Side-chain edits to a minibinder against an Fe-S metabolism associated protein

A surface crowded with carboxylates is awkward to bind, because each acid is well solvated and covering it has a cost. This site, on an Fe-S metabolism associated domain-containing protein from Alphaproteobacteria, posed that problem: it was mostly helical and rich in glutamate and aspartate, with a tryptophan and a few other nonpolar residues among them.

The target sequence: MPHLAVMTIAETADEIREEFSWLDDWEARYAHIIDLGKANPALGPEERTEETRVRGCASQVWMVTDLEDGRMKVRAESDAMIVSGLIALLVRLYSGAQLEEINGFDAKALLDEIGVSGALTAQRSNGLASMLERIRHDAQAGLSTTRESS

The starting design, a 93-residue minibinder: MTEEERLDIKRAKRLGQLVAIAILLRVKAMLRAGASPKETEKFIRNRFEIYREELQEEVKKHEVMQKTFNKAMPKVIEKVLKRYRELLREARQ

Every structure and every effect on binding described here came from prediction, not from a laboratory test. The binder met the target with its first and third helices, and each trial made one edit to the best design so far.

The first trial changed the binder's lysine 28 to asparagine. This helix 1 lysine lay against target Glu18 and formed a salt bridge with it. For this edit, predicted binding was lower. The variant could not be placed on the target with confidence; probably the short, polar amide replaced neither the lysine's charge nor its hydrocarbon stem.

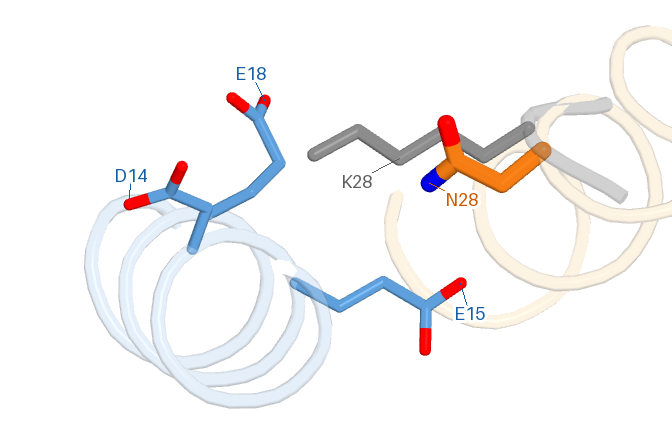
Lysine 28 to asparagine, with the old side chain in gray, the new one in orange, and target Asp14, Glu15 and Glu18 in blue. Throughout, dashed lines are the polar contacts of just the one model drawn; the description keeps to bonds found in a majority of the models.

Next came leucine 25 to lysine, one turn back, where the leucine rested on target Glu15. The edit was computed to be unfavorable, and no reliable complex emerged. A lysine beside a glutamate looks attractive, but the leucine's nonpolar contact was apparently worth more than a possible ion pair.

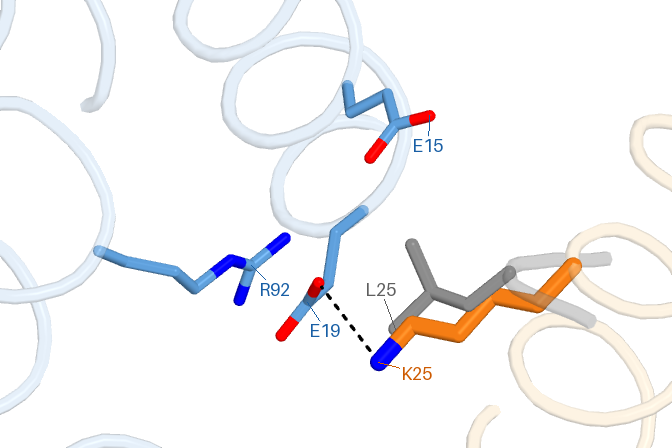
Leucine 25 to lysine, with target Glu15, Glu19 and Arg92.

The third trial changed arginine 83 to lysine in helix 3. The arginine touched target Trp22 and Glu18, pairing its charge with the latter. Checked in silico, this looked like a downgrade. The binding geometry became uncertain even though the charge was kept, which suggested that arginine's reach or flat guanidinium group mattered.

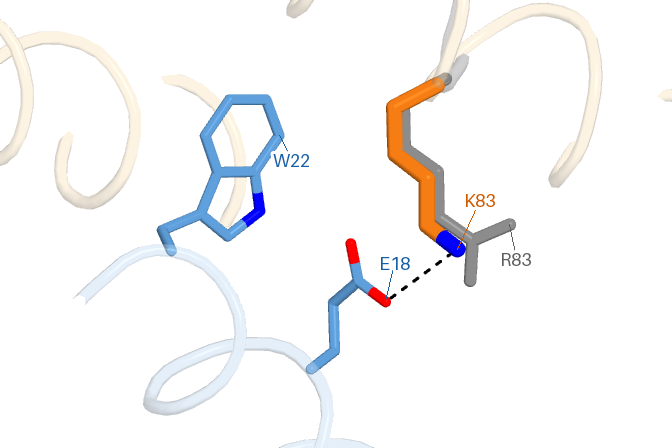
Arginine 83 to lysine, with target Glu18 and Trp22.

The fourth trial changed lysine 28 to glutamate, again replacing a salt-bridge partner of target Glu18. With glutamate in place, the target was predicted to be engaged worse than by the starting design, which remained the best design so far. There was no trustworthy pose, plausibly because the new acid faced acids on the target.

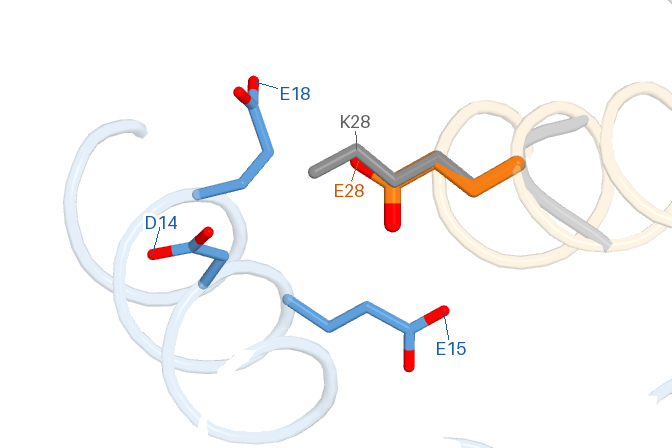
Lysine 28 to glutamate, overlaid on the earlier design's pose, with target Asp14, Glu15 and Glu18.

The fifth trial changed leucine 24 to methionine, at a helix 1 position that leaned on target Trp22. Predicted binding was far higher, and the edit was carried forward. Met24 reached target Glu18 as well as Trp22, and binder Val80 now met the tryptophan too, although binder Lys28 lost its salt bridge. The flexible, unbranched side chain may have let both helices settle more closely around the indole.

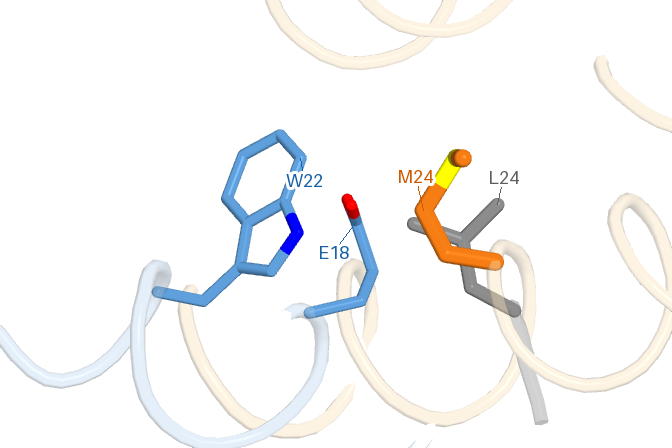
Leucine 24 to methionine, with target Glu18 and Trp22.

On that background, the sixth trial changed lysine 13 to alanine in helix 1, where the lysine formed a salt bridge to Asp24 in a target loop. The modelled effect was unfavorable. Alanine made no consistent contact with the target, so the ion pair had probably been contributing.

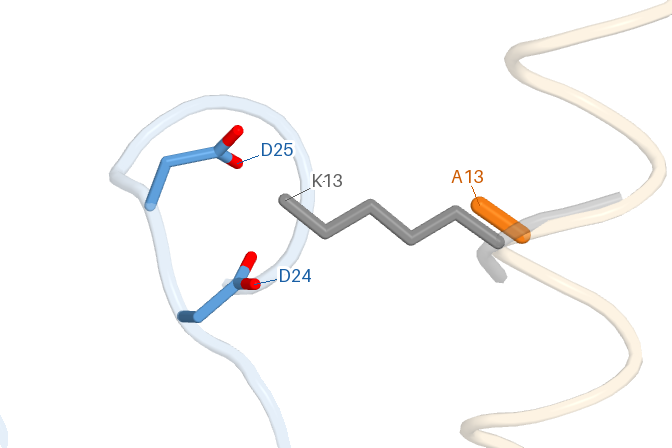
Lysine 13 to alanine, with target Asp24 and Asp25.

The seventh trial changed arginine 83 to histidine, revisiting the residue that spanned target Glu18 and Trp22. In silico, this was a large downgrade. Histidine still touched both, but offered Glu18 a hydrogen bond in place of a salt bridge. Binder Lys28 also lost a hydrogen bond to the backbone of target Asp14, and binder Arg32 left target Met7. Taken with the lysine result, this suggested a need for both arginine's charge and its shape.

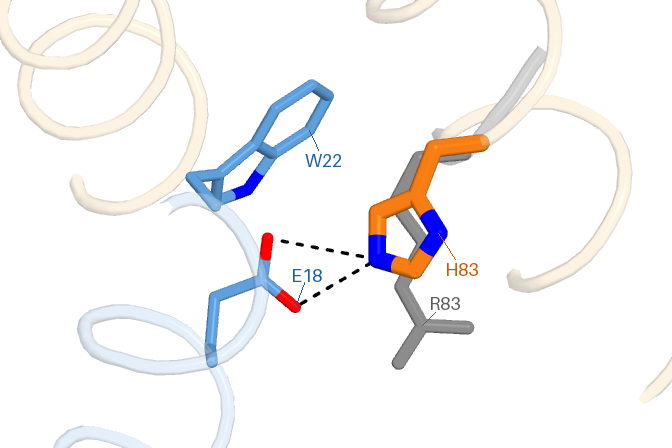
Arginine 83 to histidine, with target Glu18 and Trp22.

The eighth trial changed isoleucine 21 to alanine. From the middle of helix 1, the isoleucine contacted target Glu19, Trp22 and Leu23. With alanine there, predicted engagement was far worse than for the best design so far. No dependable pose was found, presumably because a methyl group left this nonpolar patch unfilled.

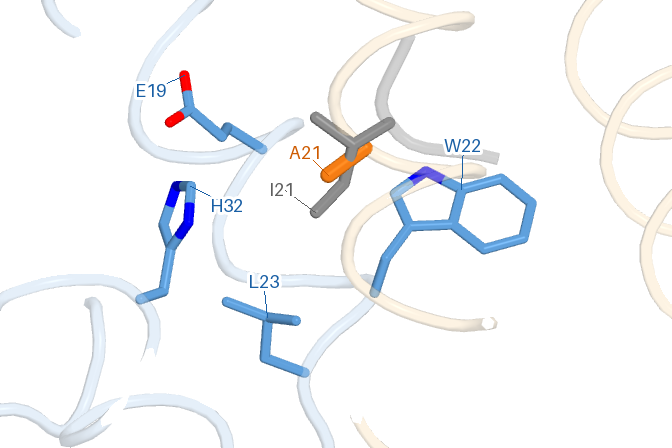
Isoleucine 21 to alanine, with target Glu19, Trp22, Leu23 and His32.

The ninth trial changed isoleucine 21 to threonine, against the same three target residues. Computed binding was far lower, and the binder's placement was again uncertain. Threonine keeps the beta branch but is smaller and polar, so branching alone seemed insufficient.

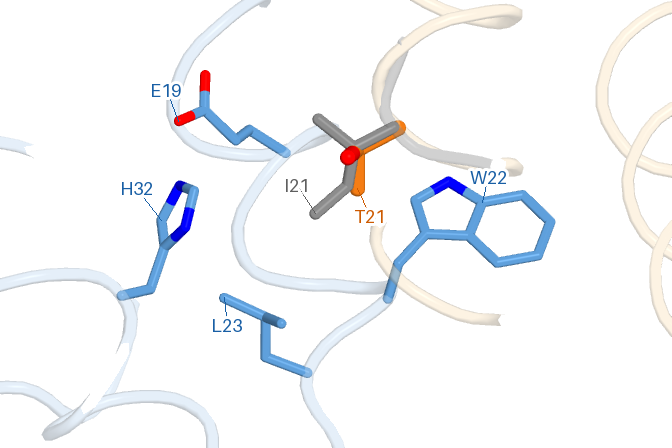
Isoleucine 21 to threonine, overlaid on the earlier design's pose, with target Glu19, Trp22, Leu23 and His32.

The tenth trial changed arginine 14 to tyrosine. This helix 1 arginine lay over target Ala31 and His32 and formed a salt bridge with Asp35. The prediction was favorable, and Tyr14 was kept alongside Met24. The tyrosine contacted target Leu23, Ala28, Ala31 and His32, and made hydrogen bonds to Asp35 and to both the side chain and backbone of His32. A ring that covered nonpolar surface while still hydrogen bonding apparently outweighed the lost salt bridge. Elsewhere, binder Met24, Lys28 and Arg32 gave up interactions with target Glu18, Asp14 and Met7, respectively.

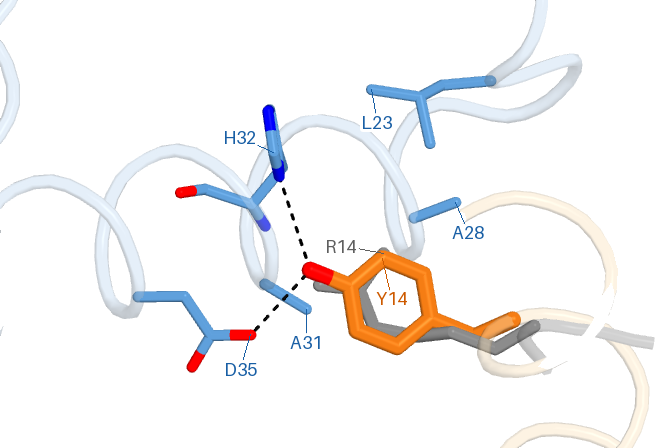
Arginine 14 to tyrosine, with target Leu23, Ala28, Ala31, His32 and Asp35.

The eleventh trial changed isoleucine 21 to lysine, at the contact with target Glu19, Trp22 and Leu23. Checked computationally, it looked like a severe downgrade. The binder adopted a different pose, with the new lysine near the like charge of target Lys38. Most likely the original arrangement could not accommodate a charge against the tryptophan and leucine.

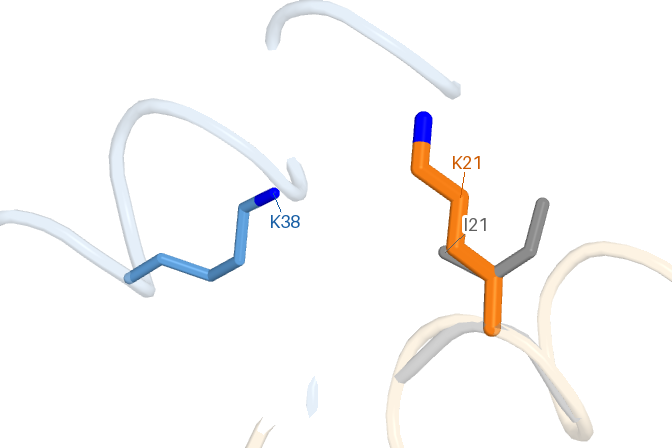
Isoleucine 21 to lysine, with the old binder overlaid on the new pose and target Lys38 drawn.

The twelfth trial changed lysine 28 to leucine. By now the lysine only grazed target Asp14, Glu15 and Glu18. With leucine in place, the target was predicted to be engaged far better than by the best design so far, and the edit was retained. Leu28 sat against target Glu15 and Glu18, binder Met24 and Arg83 regained close contact with Glu18, and binder Arg32 reached target Glu11. Glutamates have methylene stems as well as charged tips, and leucine probably suited those stems in a way that asparagine and glutamate, tried on the starting design, had not.

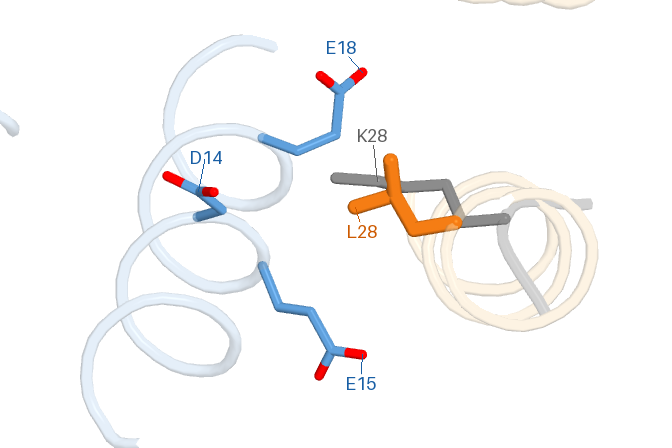
Lysine 28 to leucine, with target Asp14, Glu15 and Glu18.

The thirteenth trial changed leucine 87 to isoleucine, at a helix 3 position that just brushed target Glu18. Predicted binding was about steady, and the leucine stayed. Isoleucine made the same glancing contact, likely too peripheral for its shape to matter.

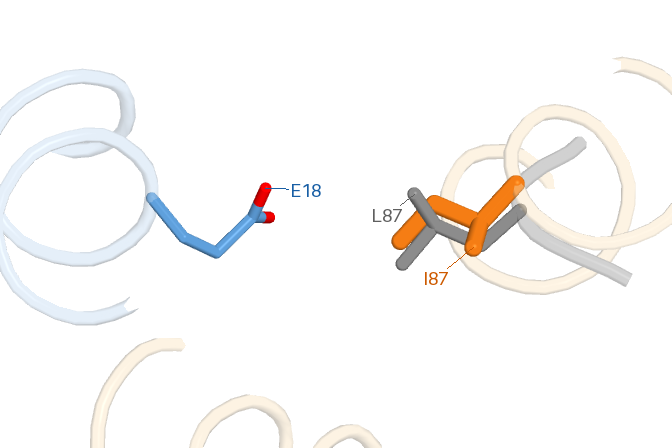
Leucine 87 to isoleucine, with target Glu18.

The fourteenth trial changed isoleucine 21 to methionine, again facing target Glu19, Trp22 and Leu23. The computed effect was unfavorable. Methionine kept target Glu19 and Leu23 but traded Trp22 for His32. Binder Tyr14 lost its packing and side-chain hydrogen bond with that histidine, and binder Lys13 lost its salt bridge. Hydrophobicity was seemingly not enough, and the longer chain may have crowded the tyrosine.

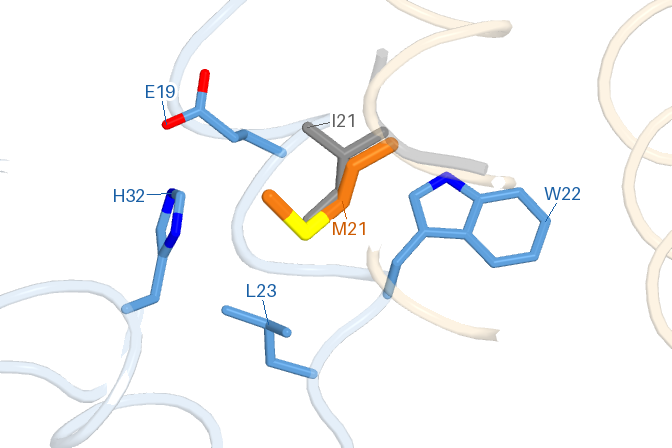
Isoleucine 21 to methionine, with target Glu19, Trp22, Leu23 and His32.

The fifteenth trial changed glutamine 17 to glutamate. This helix 1 glutamine lay against target Trp22 and Leu23, with hydrogen bonds to the Trp22 backbone and to Asp24. In silico, the edit looked like a large downgrade, and it yielded no convincing complex. Glutamate has nearly the same shape, so the likely causes were the missing hydrogen-bond donor and repulsion from target Asp24.

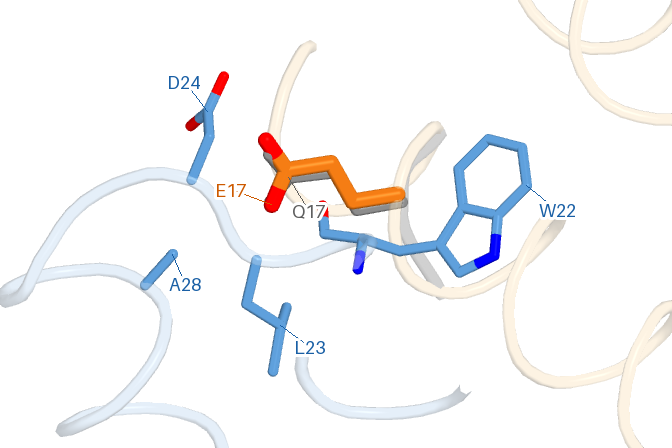
Glutamine 17 to glutamate, overlaid on the earlier design's pose, with target Trp22, Leu23, Asp24 and Ala28.

The best design overall combined leucine 24 to methionine, arginine 14 to tyrosine and lysine 28 to leucine. It had a confidently modelled interface and was predicted to bind far better than the start.

Its sequence: MTEEERLDIKRAKYLGQLVAIAIMLRVLAMLRAGASPKETEKFIRNRFEIYREELQEEVKKHEVMQKTFNKAMPKVIEKVLKRYRELLREARQ

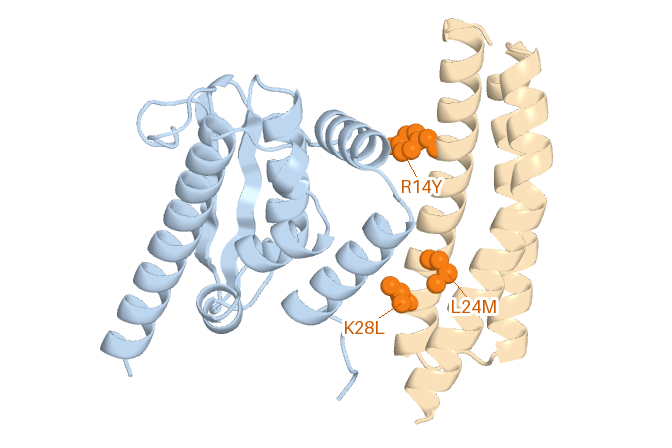
The whole final complex, with the target in pale blue, the binder in pale orange and the side chains that differ from the start as orange spheres.

The predictions favored a binder that surrounded target Trp22, here with Gln17, Ala20, Ile21 and Met24 from helix 1 and Lys79, Val80 and Arg83 from helix 3. Within that group they preferred isoleucine at 21 to smaller, charged or longer residues, flexible methionine at 24, an amide donor at 17, and arginine at 83 to span target Glu18 and Trp22. On the flanks they favored a hydrogen-bonding aromatic at binder position 14, a lysine at 13 to pair with target Asp24, and leucines at 25 and 28 to cover the target's glutamate stems. Binder Lys10 and Arg32 added salt bridges to target Glu27 and Glu15, though neither was varied.

The predictions argued against acids at binder positions 17 and 28, a short polar residue at 28, and lysine at 21 or 25. Acidic as this surface was, they favored positive charge only at particular positions, with well-fitted nonpolar side chains along the middle of helix 1.